The target is a DUF7344 domain-containing protein from Haladaptatus.

Target sequence: MGDNTPDDTETASEKLSDAELPELSEDVLELNHVFQALAESRRRYLVYTLKSKTQWELTDIATKIASWEMDLPEHEVPGGEVERTYVSLYHAHVPKLVDEGVITFEKSTEVIRPGPNAQQVLAALAGAGASLDMQQESHARSEMDDANK

Starting binder sequence: GEFERLSRSALAQLTERERPQARELIRALRKEYREKRARGGEAGAQSALREFAFIKEGYIGVARPEREARAQ

Here is the predicted structure of the unmutated complex.
Amino acid sequence: MGDNTPDDTETASEKLSDAELPELSEDVLELNHVFQALAESRRRYLVYTLKSKTQWELTDIATKIASWEMDLPEHEVPGGEVERTYVSLYHAHVPKLVDEGVITFEKSTEVIRPGPNAQQVLAALAGAGASLDMQQESHARSEMDDANK
Amino acid sequence: GEFERLSRSALAQLTERERPQARELIRALRKEYREKRARGGEAGAQSALREFAFIKEGYIGVARPEREARAQ
């Protein structure tokens, strides 16, 4: 039950209004989980990839994130770094983002898609993504023909 | 330093209810700032500070509309 009182009890300090909370949709609580998902750069970068496409294989995300972190074209990123990034995403970040409703993850295909909370995270990243957009656009144009603009 | 000043400014713009989650985010971003400074020196530090400033504004911008919507 997503009930709340006229106060912001359902959205904030009254998170304990267990009369159901919108644990789902307690406004402040969902913002808290979303902001906690932003607490790690790889989680932010993963979610930021959803701005350009709504479906990614995890390995492609790992390559893109490693490329951003090293400021290298994707084909120049050492394979060991891609693998370390992938392992980190698979074991630590993807599960967290799934638990928080930011993404969905199909384990058999390893496909990532946006979850219900992706838009709030992307909204909080709008200004922060400007630098990444410029770097990402440069790399994408020089090494791969990404139709997404 | 500059990061800590921005952190105090961000917390001052938030309600008591919002501050615990903001502190967790600030802690994570401080770690990134330190890492980017270590990796990229002054340029890395400035990039991390710019990202922090934008995330701060985005976080405040998301929190403020929720408060205003419920107050109305």

Nothing here is measured: every structure and every effect on binding is a model's prediction.

## Design 1: Y59F

Problem. The binder's Tyr59, in helix 3, rests against the target's Phe35. Before I order Y59F, is it predicted to hurt binding?

Solution. No, it looks essentially neutral, and the starting design remains the incumbent, the best so far. Phe59 meets the target's Val34, Phe35 and Leu38, while binder Arg17 settles against target Val28. The tyrosine hydroxyl seems dispensable on this nonpolar patch.

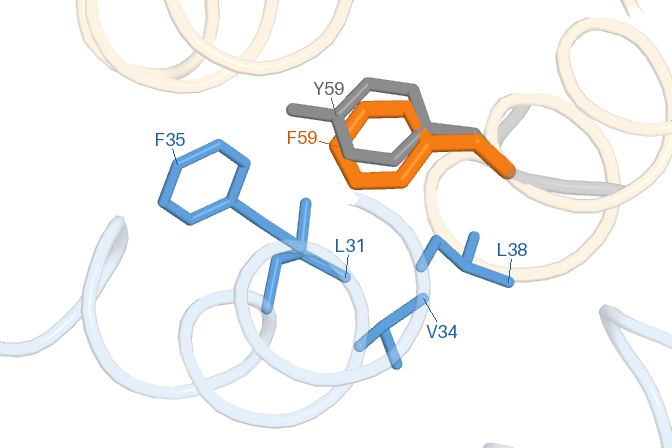
Y59F with the old side chain in gray, the new one in orange, and target Leu31, Val34, Phe35 and Leu38 in blue. Dashes in these pictures mark polar contacts in a single prediction; the discussion ignores those that don't recur across predictions.

## Design 2: E51F

Problem. Glu51, in the binder's helix 3, forms a salt bridge with the target's Arg44. Is the E51F variant predicted to bind more strongly?

Solution. No, predicted binding is far weaker, and the incumbent stays. The model finds no reliable way to seat the variant, plausibly because phenylalanine has no negative charge to pair with the arginine.

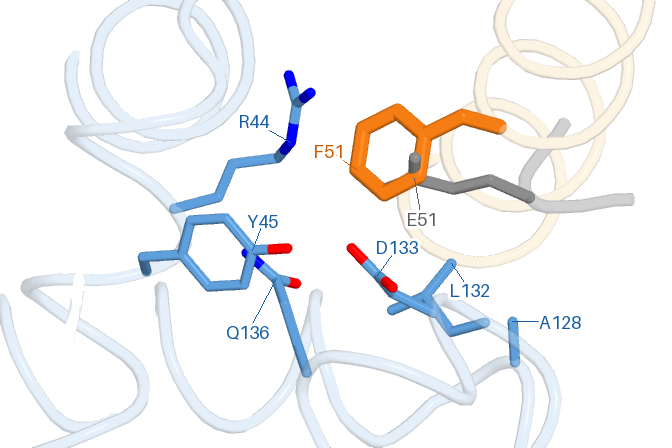
E51F with target residues including Arg44, Tyr45 and Leu132.

## Design 3: R17W and R70Y

Problem. The binder's Arg17, in helix 2, grazes target Val28, and its Arg70, in helix 3, makes a salt bridge with target Asp27. What happens to binding with R17W and R70Y?

Solution. It is predicted to fall steeply, so neither is kept. No convincing complex emerges. The lost charge pair or the added aromatic bulk could be responsible.

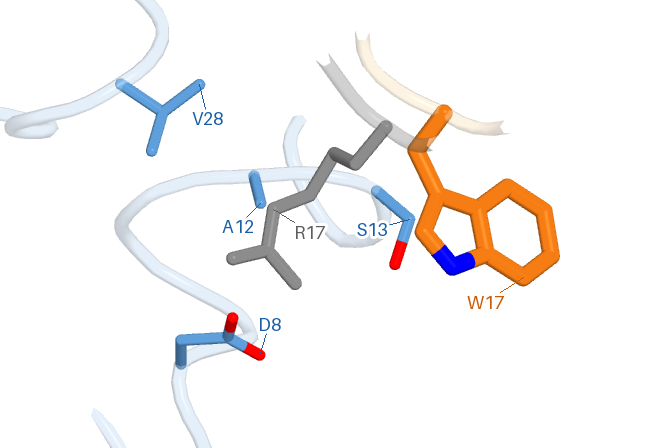
R17W, overlaid on the earlier pose, with target Asp8, Ala12, Ser13 and Val28.

## Design 4: E32D and F54M

Problem. Binder Glu32, in helix 2, touches target Ser41, hydrogen-bonds to its backbone and forms a salt bridge with target Arg44. Binder Phe54, in helix 3, lies on target Gly127 and Ala128. Before I order E32D with F54M, should I expect binding to suffer?

Solution. Yes, badly in the model, and the incumbent holds. The variant's placement is uncertain. Aspartate keeps the charge but may be too short to reach the same partners, though the methionine could also be at fault.

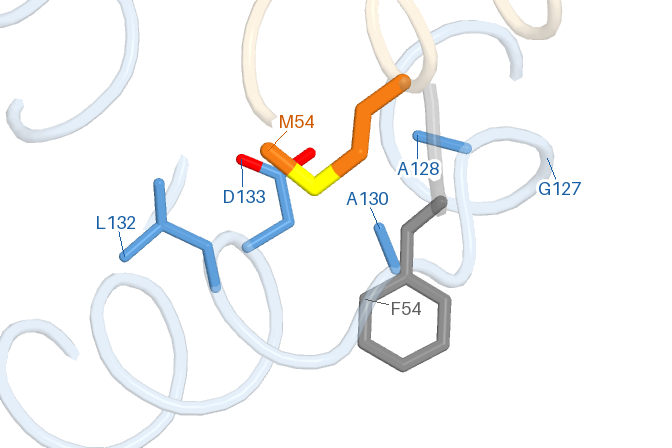
F54M with target residues including Gly127, Ala128 and Leu132.

## Design 5: P65A

Problem. Pro65 sits in the binder's helix 3 and has no lasting contact with the target. Is the P65A variant predicted to bind more strongly?

Solution. Yes, predicted binding is far stronger, and this becomes the incumbent. Ala65 has no lasting contact either, so its contacts do not explain the gain. Proline lacks the backbone amide hydrogen that helices use for hydrogen bonding, and alanine may steady this stretch for the neighbours that do face the target.

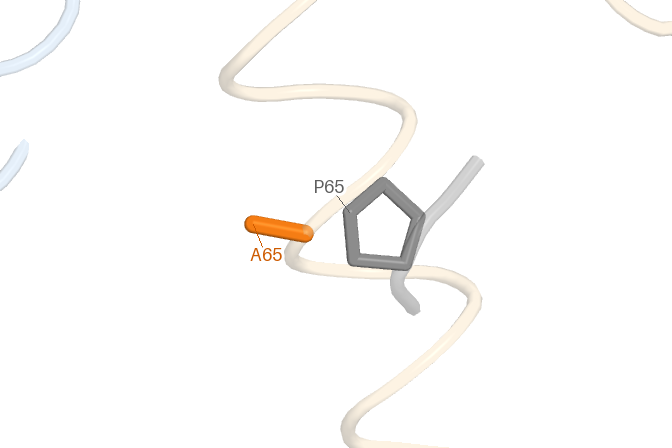
P65A, with no target residue near enough to draw.

## Design 6: R17N and A63G

Problem. Binder Arg17 brushes target Val28, and binder Ala63, in helix 3, just reaches target Leu31. What happens to binding with R17N and A63G?

Solution. It is expected to drop sharply, and both are discarded. Asn17 skims target Leu24 and Val28, and Gly63 still grazes Leu31, but binder Glu66 loses its contact with that leucine. A flexible glycine may loosen helix 3, although its effect cannot be separated from the asparagine's.

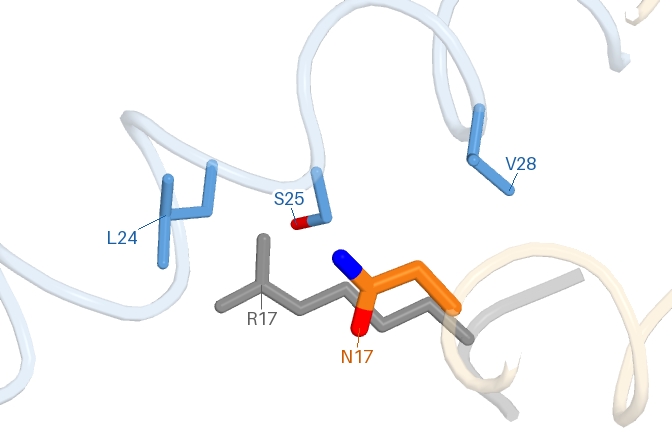
R17N with target Leu24, Ser25 and Val28.

## Design 7: Q21I and L25M

Problem. In the binder's helix 2, Gln21 hydrogen-bonds to target Asn32 and touches Phe35, while Leu25 nestles against target Phe35, Leu38 and Ala39. Before Q21I and L25M go on the order sheet, are they predicted to hurt binding?

Solution. Yes, modelled binding suffers greatly, so the incumbent stays. The binder shifts: Ile21 meets target Leu24, Val28, Asn32 and Phe35, but Met25 retains only Phe35. Binder Glu18, Ala22 and Leu29 pick up target Leu31, Phe35 and Ala39 respectively, and binder Glu24 leaves Phe35. The new contacts may be poor compensation for losing the fit of Leu25.

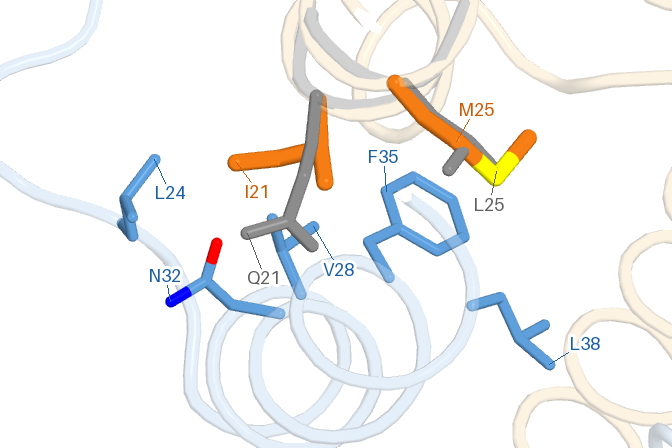
Q21I and L25M with target Leu24, Val28, Asn32, Phe35 and Leu38.

## Design 8: A28H and F54P

Problem. Binder Ala28, in helix 2, touches target Ala39, and binder Phe54 now covers target Gly127, Ala128 and Ser131. Is the variant with A28H and F54P predicted to bind more strongly?

Solution. Yes, it appears stronger in the model, and both mutations join the incumbent. His28 reaches target Phe35 as well as Ala39, Pro54 sits on Ala128, and binder Tyr59 loses touch with Phe35. Histidine may offer that phenylalanine a ring to lean on, and compact proline may suit the small target residues opposite, despite its usual cost in a helix. Neither can be credited alone.

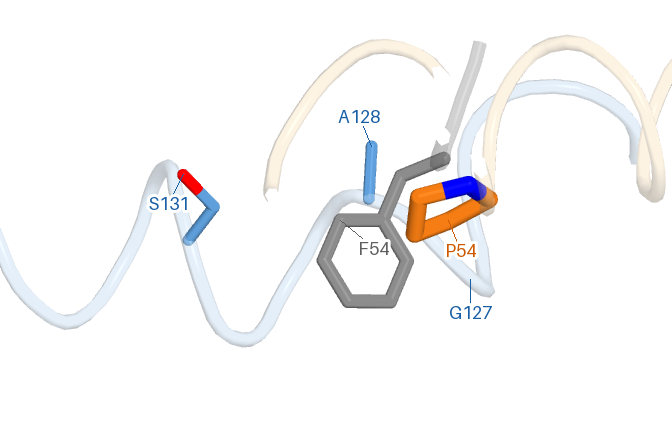
F54P with target Gly127, Ala128 and Ser131.

## Design 9: V62A and R70M

Problem. Binder Val62, in helix 3, contacts target Gln120 and Ala124. Binder Arg70 touches target Glu26 and pairs with Asp27. What happens to binding with V62A and R70M?

Solution. It is predicted to go down, leaving the incumbent in place. Ala62 touches target Val34 instead, and Met70 meets Asp27 without a salt bridge. Binder Tyr59 regains target Phe35, and binder Glu66 gains target Glu30. The smaller side chain at 62 or the missing charge at 70 probably outweighs these additions.

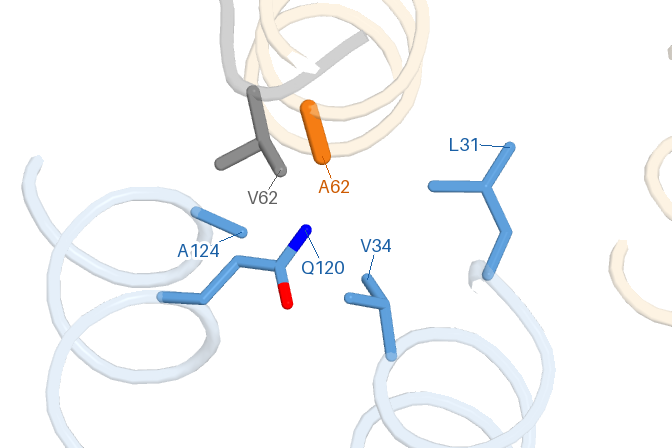
V62A with target Leu31, Val34, Gln120 and Ala124.

## Design 10: L25K and E32D

Problem. Binder Leu25 lies against target Phe35, Leu38 and Ala39, and binder Glu32 pairs with target Arg44. If I order L25K with E32D, should I expect weaker binding?

Solution. Yes, the predicted loss is large, and neither is kept. The model cannot place the binder with confidence. Lysine brings a charge to a greasy patch and aspartate shortens the reach toward Arg44, so either could do harm.

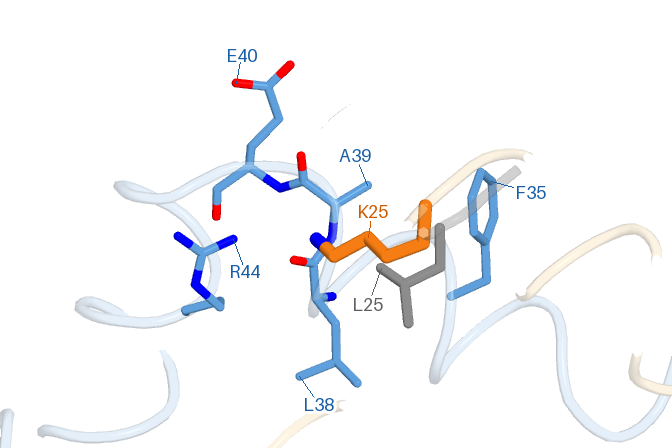
L25K, overlaid on the earlier pose, with target residues including Phe35, Leu38 and Ala39.

## Design 11: Q21L and I60V

Problem. Binder Gln21 still hydrogen-bonds to target Asn32 and touches Phe35. Binder Ile60, in helix 3, makes no consistent target contact. Is the variant with Q21L and I60V predicted to bind more strongly?

Solution. Yes, computed binding improves, and this is the new incumbent. In a shifted pose, Leu21 lies across target Val28, Leu31 and Phe35, while Val60 stays off the interface. Binder Ala63 settles on target Leu31, and binder Glu66 on target Glu30. Covering nonpolar surface plausibly repays the lost hydrogen bond, though Val60 may contribute indirectly. The earlier Ile21 is also nonpolar, but differs in shape and comes paired with L25M.

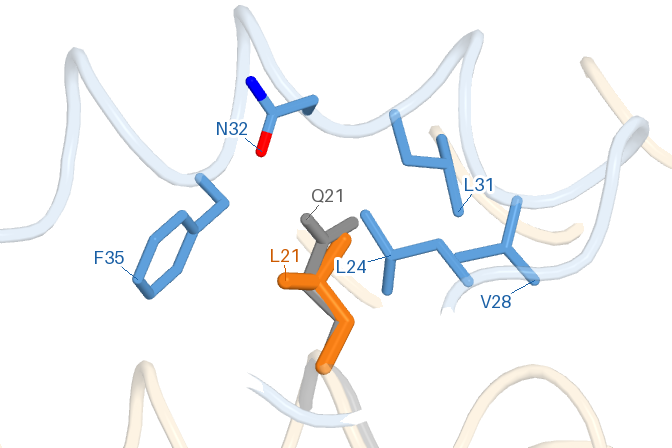
Q21L with target Leu24, Val28, Leu31, Asn32 and Phe35.

## Design 12: R34E

Problem. The binder's Arg34, in helix 2, has no regular partner on the target. What happens to binding in the R34E variant?

Solution. It is predicted to stay about level, so the incumbent is unchanged. Glu34 finds no partner either, which probably explains why reversing the charge matters so little.

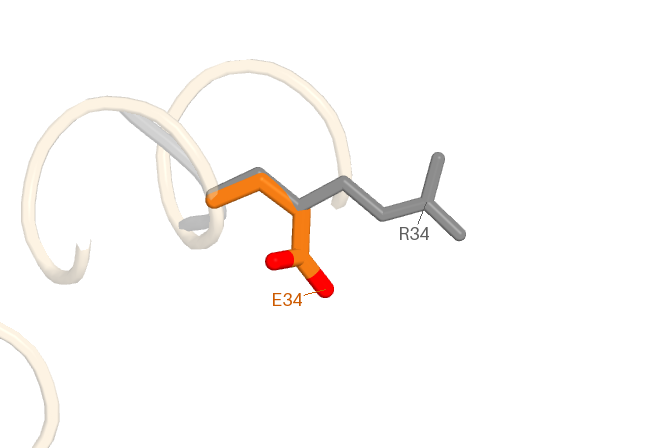
R34E, with no target residue close enough to show.

## Design 13: E24V and E32Y

Problem. Binder Glu24, in helix 2, leans on target Phe35, while binder Glu32 touches target Ser41 and pairs with Arg44. Before I order E24V with E32Y, does the model say they hurt binding?

Solution. Yes, predicted binding suffers severely, and both are dropped. There is no dependable pose to inspect. Tyrosine cannot replace the salt bridge, a likely cost, and valine may also suit the helix less well than glutamate.

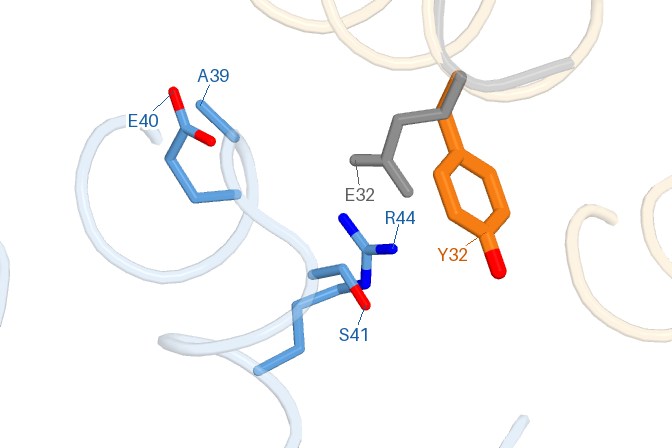
E32Y, overlaid on the earlier pose, with target Ala39, Glu40, Ser41 and Arg44.

## Design 14: E24M and E51V

Problem. Binder Glu24 contacts target Phe35, and binder Glu51 pairs with target Arg44 while resting on Leu132. Is the variant with E24M and E51V predicted to bind more strongly?

Solution. No, it appears much weaker in the model, and the incumbent stands. Met24 keeps the Phe35 contact, but Val51 loses the salt bridge and only grazes Leu132. Binder Glu66 also parts from target Glu30. As with E51F, the missing acid at 51 is the likeliest cause, though it is not isolated here.

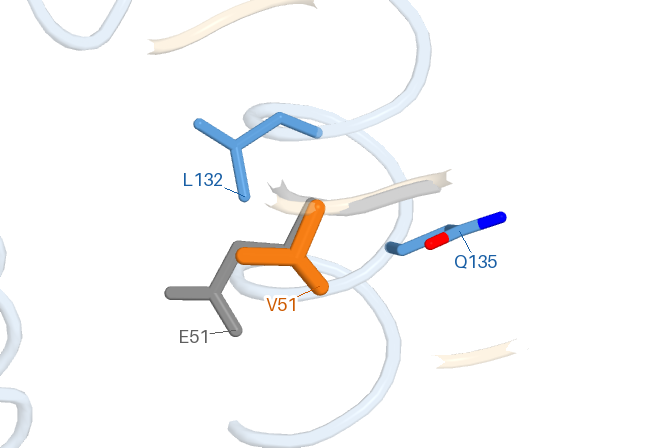
E51V with target Leu132 and Gln135.

## Design 15: Y59Q and E66L

Problem. Binder Tyr59 now covers target Val34, Phe35 and Leu38. Farther along helix 3, Glu66 sits against the target's Glu30, which is also negative. What happens to binding with Y59Q and E66L?

Solution. It is predicted to plunge, so the incumbent remains. The model settles on no trustworthy arrangement. Any relief of charge repulsion may be overwhelmed by swapping an aromatic ring for a polar amide on the hydrophobic patch.

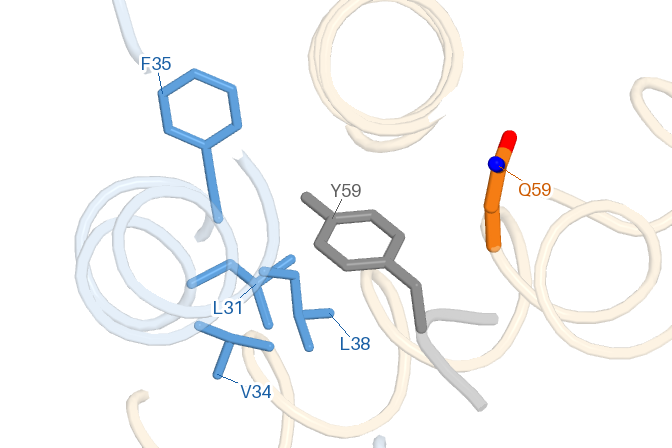
Y59Q, overlaid on the earlier pose, with target Leu31, Val34, Phe35 and Leu38.

## Design 16: E18R and E32A

Problem. Binder Glu18, in helix 2, only skims target Val28, while binder Glu32 engages target Ser41 and Arg44. Before E18R and E32A go on the order sheet, are they expected to hurt binding?

Solution. Yes, the computed loss is large, and neither is carried forward. The binder's position becomes uncertain. Alanine cannot pair with Arg44, which fits the other losses involving Glu32, although the charge reversal at 18 may share the blame.

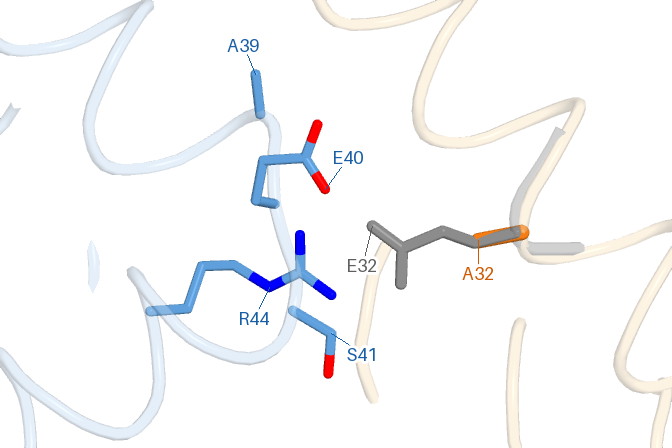
E32A, overlaid on the earlier pose, with target Ala39, Glu40, Ser41 and Arg44.

## Design 17: H28L and I55F

Problem. Binder His28 touches target Phe35 and Ala39, and binder Ile55, in helix 3, fits among target Arg44, Leu125 and Ala128. Is the variant with H28L and I55F predicted to bind more strongly?

Solution. No, modelled binding is far weaker, and the incumbent is retained. No credible complex results. Phenylalanine may be too bulky for the space isoleucine fills, and losing the histidine ring could add to the cost.

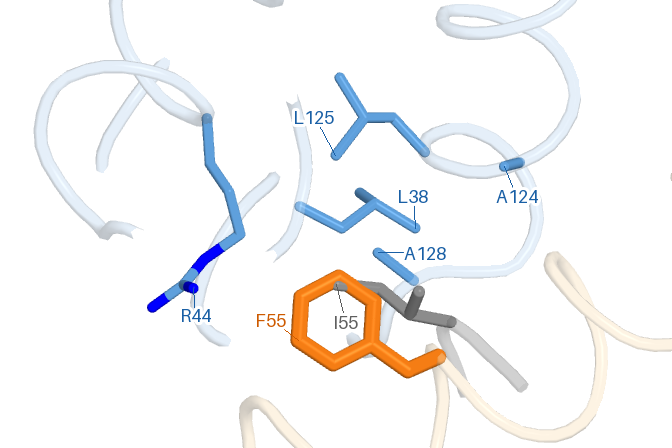
I55F with target Leu38, Arg44, Ala124, Leu125 and Ala128.

## Design 18: L29Y

Problem. Leu29, in the binder's helix 2, makes only glancing contact with target Leu38 and Arg44. What happens to binding in the L29Y variant?

Solution. It is expected to fall a long way, and the mutation is rejected. The model offers no secure placement, and leucine's faint contacts do not explain so large a loss. Tyrosine perhaps crowds the salt bridges to Arg44 or disturbs the binder's own packing.

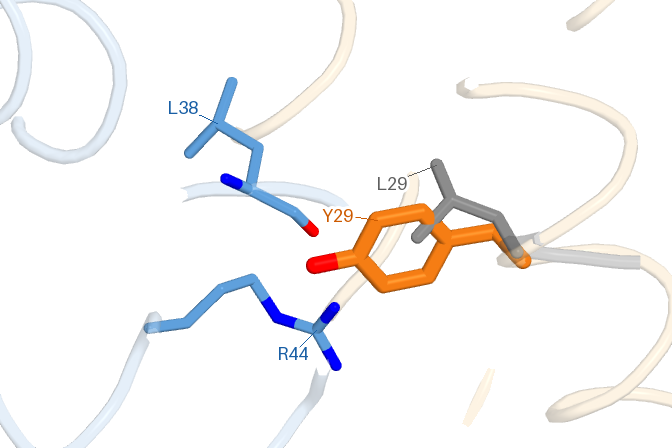
L29Y, overlaid on the earlier pose, with target Leu38 and Arg44.

## What this target wants

The best design carries Q21L, A28H, F54P, I60V and P65A. It has a confidently modelled interface and is predicted to bind far better than the starting binder.

Final binder sequence: GEFERLSRSALAQLTERERPLARELIRHLRKEYREKRARGGEAGAQSALREFAPIKEGYVGVARAEREARAQ

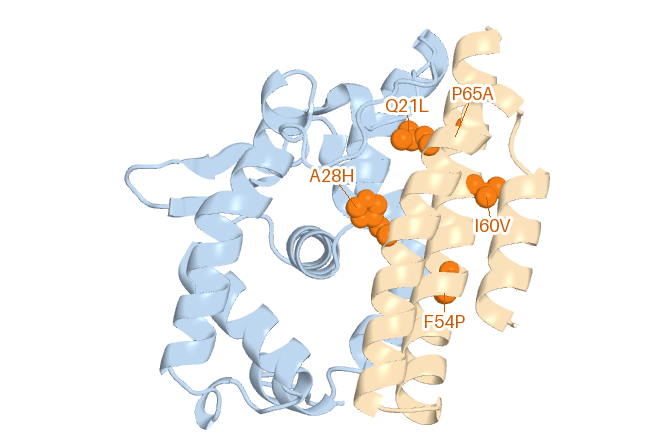
The final complex, with the target in pale blue, the binder in pale orange and the mutated side chains as orange spheres.

The predictions favor nonpolar cover for the target's Val28, Leu31, Val34, Phe35, Leu38 and Ala39. The binder supplies leucines at 21 and 25 and an aromatic ring at 59, where tyrosine and phenylalanine look comparable. Its Glu24 and His28 also flank target Phe35, and its Ala63 meets target Leu31.

They also favor glutamates at binder positions 32 and 51, both paired with target Arg44. Every design that replaces either fares far worse, though only E51F does so as a single mutation. Along helix 3, the binder's Pro54, Ile55 and Val62 offer modestly sized nonpolar side chains to the target helix bearing Ala124, Gly127 and Ala128. Binder Arg50 adds a backbone hydrogen bond to target Ser131, and binder Arg70 brings a positive charge to target Asp27 and Glu30.

The predictions argue against proline at binder position 65 and tyrosine at 29. Less directly, through paired mutations, they disfavor lysine or methionine at 25, extra bulk at 55, glutamine at 59 and glycine at 63. The clearest single gain, P65A, comes without a steady target contact of its own, which suggests that a well-formed helix matters alongside the side chains it presents.